Mutating an antibody Fv against a DUF465 protein from Adhaeribacter

The starting design is an antibody Fv modelled against a largely helical DUF465 domain-containing protein from Adhaeribacter. All structures and binding outcomes here are computed, not measured.

Target sequence: MDKHAKLKELREHLAAFEEETQENNREVAAICQRMLDGKVYGDEANVISQKNSRLKSLEELKIKKRREIKEVESSLQQPLFKS

Starting design: VH: EVQLVQSGAEVKKPGESLKISCKGSGYAFTAYYIGWVRQMPGKGLEWMGIIDTYEGDTRYSPSFQGQVTISADKSISTAYLQWSSLKASDTAMYYCARARRFSDDLALRIWGQGTMVTVSS VL: DIQMTQSPSTLSASVGDRVTITCRASQSIGYSLAWYQQRPGKAPKLLIYKGIFQQSGVPSRFSGSGSGTEFTLTISSLQPDDFATYYCQHDNYSILPDTFGQGTKVEIK

Binder residues carry H: or L: for the heavy or light chain, and target residues have no prefix. Numbering is sequential along each chain.

H:Thr30 and H:Tyr54 sit against Glu9 and His13, with H:Ala28 beside Glu12. In CDR-H3, H:Arg100 forms salt bridges with Glu20 and Glu23, H:Asp104 pairs with Lys51 and Arg54, and H:Phe102 rests on Leu61. The light chain lays L:Tyr31 on Val47 and L:Phe53 on Glu27 and Ala30. Each variant is built on and compared with the reference, the best design so far, which is initially this one.

Swapping in H:A31D and H:R100H is predicted to leave the Fv a much weaker binder. No reliable pose emerges, so only the old contacts can guide us. H:Ala31 grazes His13 and Ala16, and aspartate would add negative charge near an acidic helix. Histidine, shorter than arginine and mostly neutral, is unlikely to keep the salt bridges to Glu20 and Glu23. Either mutation could be responsible.

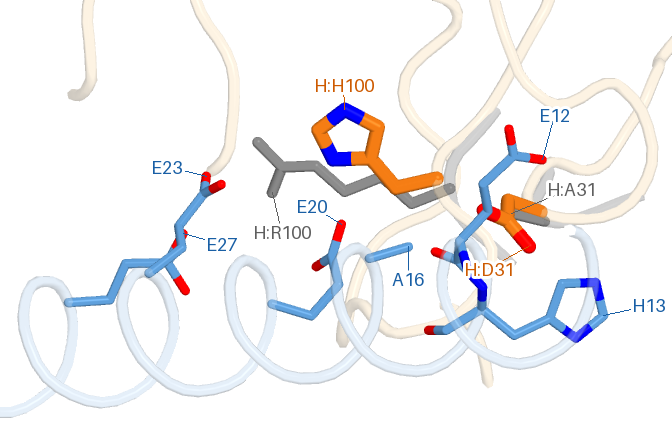
H:A31D and H:R100H laid onto the reference pose near His13, Ala16, Glu20 and Glu23, with old side chains gray, new ones orange and target residues blue. Dashes in these pictures mark polar contacts in a single prediction; the discussion ignores those that don't recur across predictions.

Carrying H:D104E, the modelled complex appears less stable than the reference. The aspartate bridges to Lys51 and Arg54 despite lying near Glu27, whereas glutamate makes no lasting contact. H:Thr30 also loses its hydrogen bond to Glu9. The charge is unchanged, so the extra methylene probably misplaces the carboxylate.

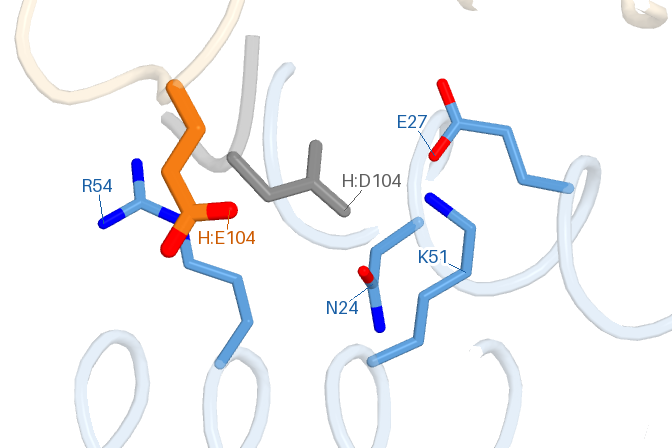
H:D104E with Asn24, Glu27, Lys51 and Arg54.

For H:R100W, predicted binding is far weaker than that of the reference. The salt bridges to Glu20 and Glu23 are no longer possible, and the Fv finds no convincing placement. A bulky, largely nonpolar ring seems a poor partner for this cluster of carboxylates.

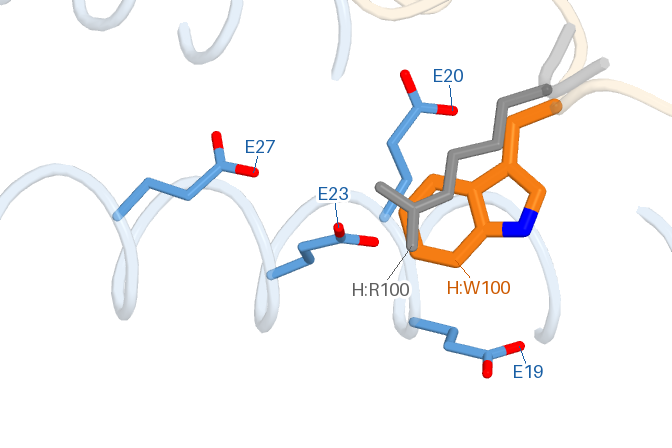
H:R100W with Glu19, Glu20, Glu23 and Glu27.

Following H:R100S and H:R101I, the complex is computed to be much less stable. The pair removes two positive charges from CDR-H3, one from the arginine bridging Glu20 and Glu23 and one from a neighbor that only brushes Phe17. That may weaken attraction to the acidic helix, but the pose is uncertain and the two effects cannot be separated.

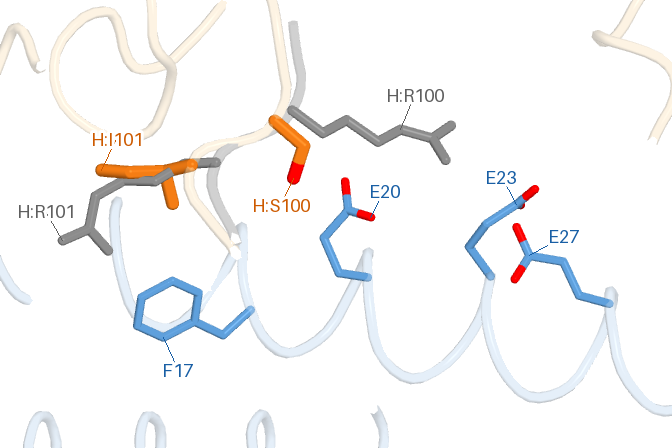
H:R100S and H:R101I with Phe17, Glu20, Glu23 and Glu27.

With H:D104Q, the prediction is a large loss of affinity. Glutamine cannot form the aspartate's salt bridges to Lys51 and Arg54, and no dependable pose remains. Since glutamate costs less, both short length and negative charge appear to matter here in the starting design.

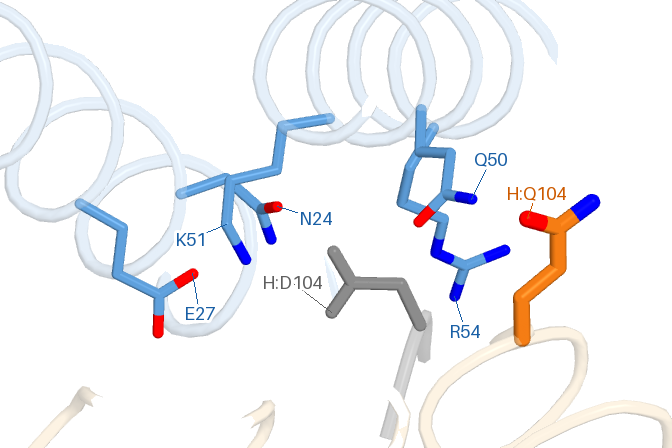
H:D104Q with Asn24, Glu27, Gln50, Lys51 and Arg54.

The calculations indicate that H:A31Y strongly disfavors complex formation. Alanine only skims His13 and Ala16, which might suggest room to fill, yet the tyrosine variant has no trustworthy pose. Perhaps only a small side chain fits this close to the helix, which would also be consistent with the earlier variant containing aspartate.

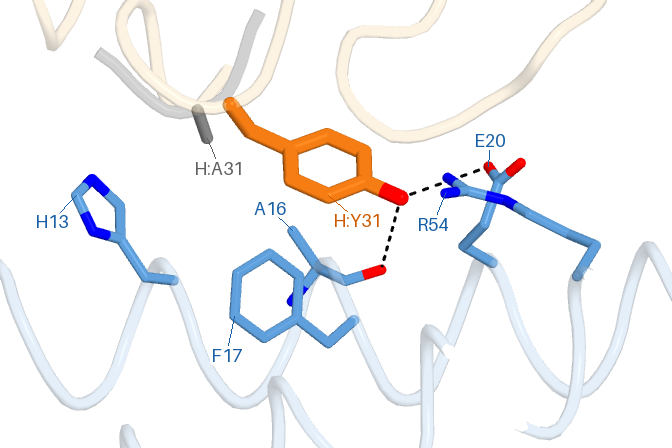
H:A31Y with His13, Ala16, Phe17, Glu20 and Arg54.

Introducing L:G30Y is expected to leave the Fv about as good a binder as the reference. Glycine hardly reaches Asp43, while tyrosine lies against both Asp43 and Val47. Added contact need not mean added stability, and this ring may bury too little surface to matter. The mutation is not kept.

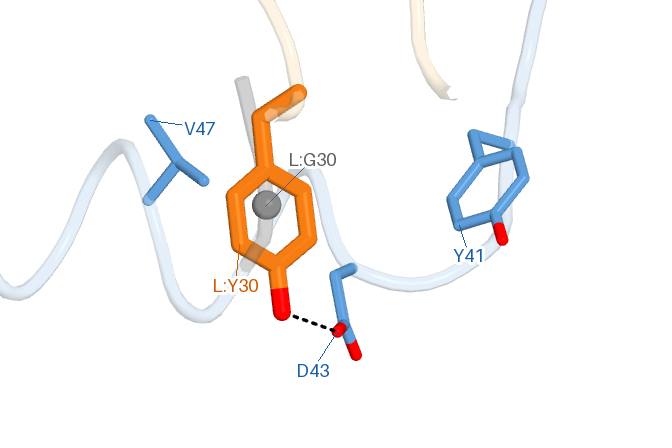
L:G30Y with Tyr41, Asp43 and Val47.

With H:A28G, the modelled complex appears far more stable than the reference. Alanine presses against Glu12, and glycine all but gives up that contact. In exchange, H:Thr30 packs against Glu9, H:Ala31 against His13 and H:Tyr32 against Ala16. Removing the methyl group, or freeing the backbone, plausibly lets CDR-H1 settle along the helix. H:Asp104 loses its bridge to Lys51, but it also escapes Glu27, and H:Arg100 is no longer near the like charge of Arg54. This variant becomes the reference.

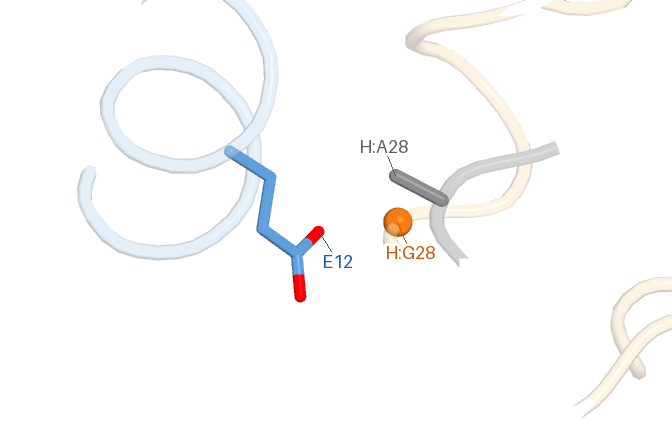
H:A28G with Glu12.

The H:Y54I variant is predicted to bind more weakly than this new reference. Tyrosine covers Glu9 and His13, whereas isoleucine keeps only a glancing touch on His13, and H:Ser103 loses a hydrogen bond to Glu20. A shorter, branched side chain apparently cannot replace the broad face of the ring.

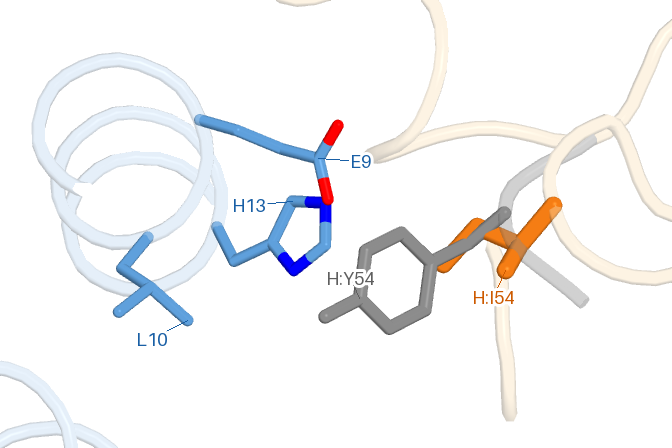
H:Y54I with Glu9, Leu10 and His13.

After H:Y54K, the computed complex is less stable. Lysine lies along Glu9 and forms a salt bridge with it, but abandons His13. Meanwhile H:Lys74 loses its own bridge to Glu9, so one ion pair merely replaces another. Both mutations at this position suggest that spanning Glu9 and His13 together is what counts.

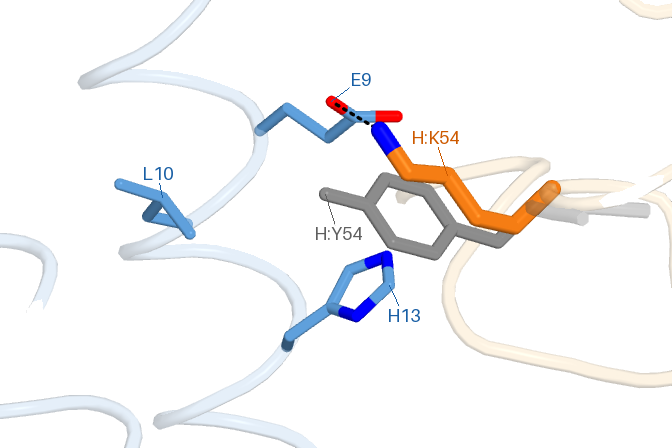
H:Y54K with Glu9, Leu10 and His13.

For H:R100N together with L:Y31Q, the prediction is essentially no change in affinity. Asparagine hydrogen bonds to Glu20, replacing arginine's packing there and its salt bridge to Glu23. Glutamine only grazes Tyr41 and Val47, where tyrosine bonds to Asp43 and packs against Asp43, Val47 and Gln50. Elsewhere, hydrogen bonds to Glu19, Glu20 and Glu23 disappear, while H:Phe102 gains His13 and Ala16 and L:Lys50 pairs with Glu27. These shifts may cancel out. Arginine thus seems replaceable in this setting, although neither mutation is kept.

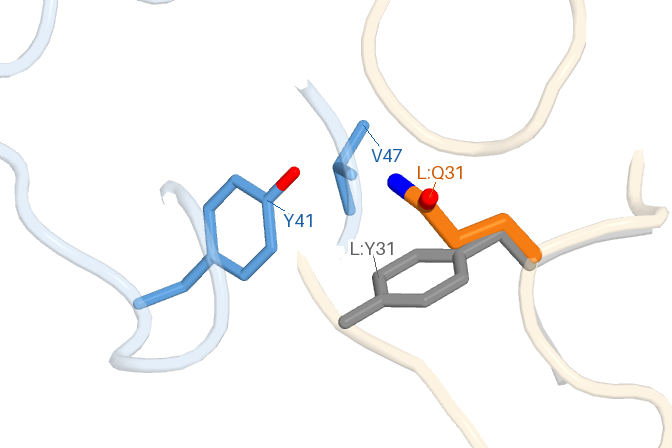
L:Y31Q with Tyr41 and Val47, the old binder laid onto the new pose.

According to the calculations, H:G28A with L:Q55H strongly disfavors complex formation. Alanine again presses on Glu12, H:Thr30 loses its packing on Glu9 and its backbone hydrogen bond to His13, and H:Tyr32 lets go of Glu19. L:Tyr31 does gain contact with Tyr41. Light-chain position 55 makes no stable contact with either side chain. The restored alanine is the likelier cause, given the earlier single mutation, though the histidine may contribute.

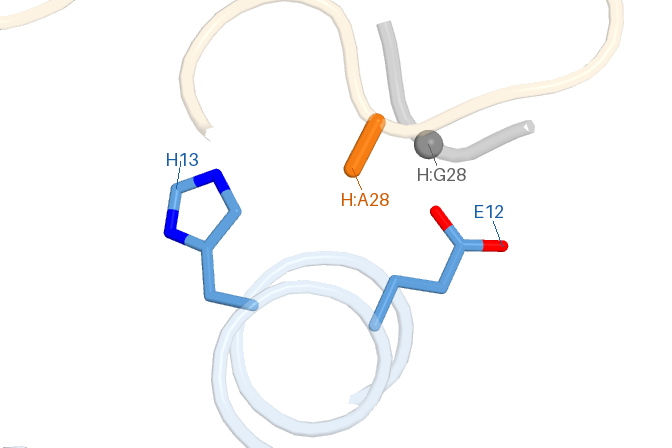
H:G28A with Glu12 and His13.

Swapping in H:T53P and L:D91T is predicted to make the Fv a stronger binder. Neither position holds a contact with the target before or after, so the contacts do not explain the gain. Proline might stiffen CDR-H2 beside H:Tyr54, and threonine removes a negative charge from a binder facing many glutamates, but neither is tested alone. Both are carried forward in the new reference.

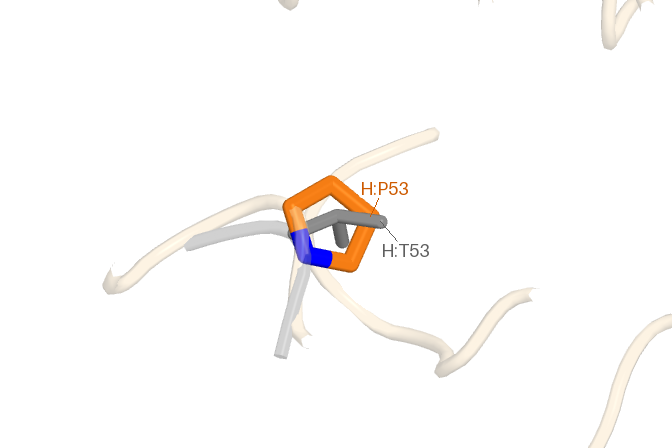
H:T53P, with no target residue close enough to be drawn.

Bearing H:D52Y and L:S94D, the modelled complex appears less stable than the reference. The old side chains have no lasting target contact, and of the new ones only the tyrosine brushes His13. H:Arg100 gains salt bridges to Glu19 and Glu20, but H:Tyr54 loses its hydrogen bond to Lys6 and H:Phe102 leaves Leu61. The new ion pairs apparently do not make up for this.

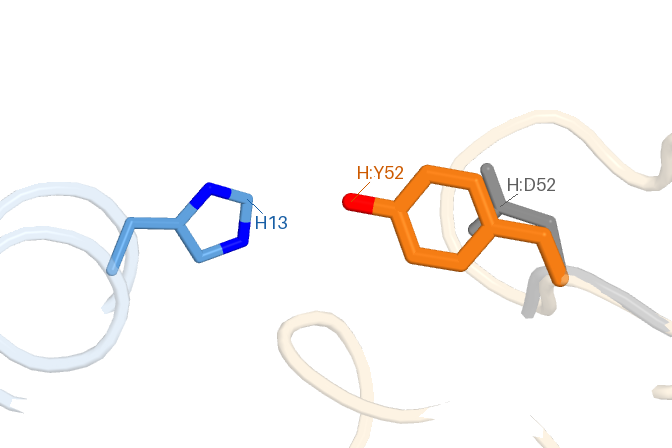
H:D52Y from the variant with L:S94D, shown with His13 and with the old binder laid onto the new pose.

When H:D52Y is paired with L:N92D, predicted binding is weaker than that of the reference. Tyrosine again just reaches His13, and light-chain position 92 stays out of contact. H:Arg100 gains the same bridges and H:Phe102 again leaves Leu61, while H:Tyr32 loses Ala16 and L:Tyr49 its hydrogen bond to Glu27. The repeated shift suggests that the tyrosine disturbs the fit, but both variants also add a light-chain aspartate, so the cause is not isolated.

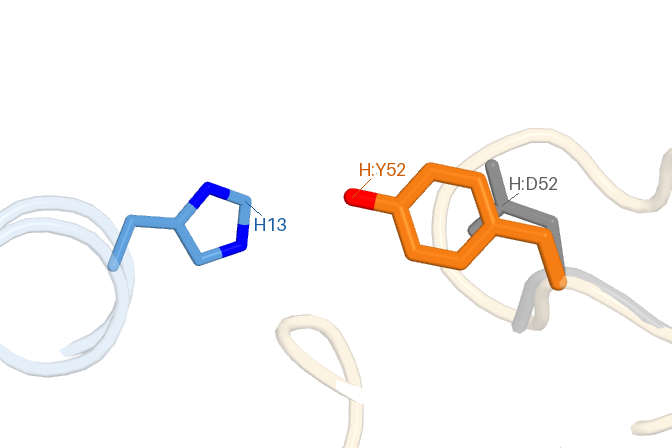
H:D52Y from the variant with L:N92D, shown with His13 and with the old binder laid onto the new pose.

The best design overall carries H:A28G, H:T53P and L:D91T. Its interface is modelled with confidence, and it is predicted to bind far more strongly than the starting design.

Final design: VH: EVQLVQSGAEVKKPGESLKISCKGSGYGFTAYYIGWVRQMPGKGLEWMGIIDPYEGDTRYSPSFQGQVTISADKSISTAYLQWSSLKASDTAMYYCARARRFSDDLALRIWGQGTMVTVSS VL: DIQMTQSPSTLSASVGDRVTITCRASQSIGYSLAWYQQRPGKAPKLLIYKGIFQQSGVPSRFSGSGSGTEFTLTISSLQPDDFATYYCQHTNYSILPDTFGQGTKVEIK

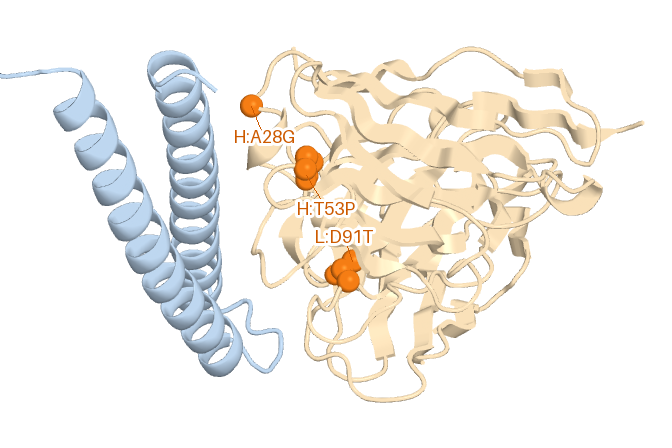
The whole final complex, with the target pale blue, the binder pale orange and side chains that differ from the start as orange spheres.

Against this target, the predictions favor a close fit along the helix from Glu9 to Glu23. That means glycine at H:28, a small residue at H:31, and H:Thr30 hydrogen bonding to Glu9 and His13. An aromatic ring at H:54 spans those same two residues, H:Lys74 pairs with Glu9, and H:Tyr32 reaches Ala16 and Glu19. Farther along, Glu20 and Glu23 suit a polar partner at H:100, with arginine the best supported and asparagine tolerated in one double mutant. H:Arg109 also bridges to Glu23.

Aromatic side chains carry much of the remaining interface, with H:Phe102 on Leu61, L:Tyr31 on Val47 and Gln50, L:Tyr49 on Glu23 and Glu27, and L:Phe53 on Glu27, Ile31, Val47 and Lys51. Away from the target, the predictions favor H:Pro53 and L:Thr91 as a pair. They also prefer aspartate at H:104, though that comparison comes from the starting design, and its salt bridges are absent from the final model.

The predictions disfavor bulk at H:31 or H:100, isoleucine or lysine at H:54, longer side chains at H:104, and tyrosine at H:52 combined with an extra CDR-L3 aspartate. They give no reason to pursue a new salt bridge at the expense of existing packing.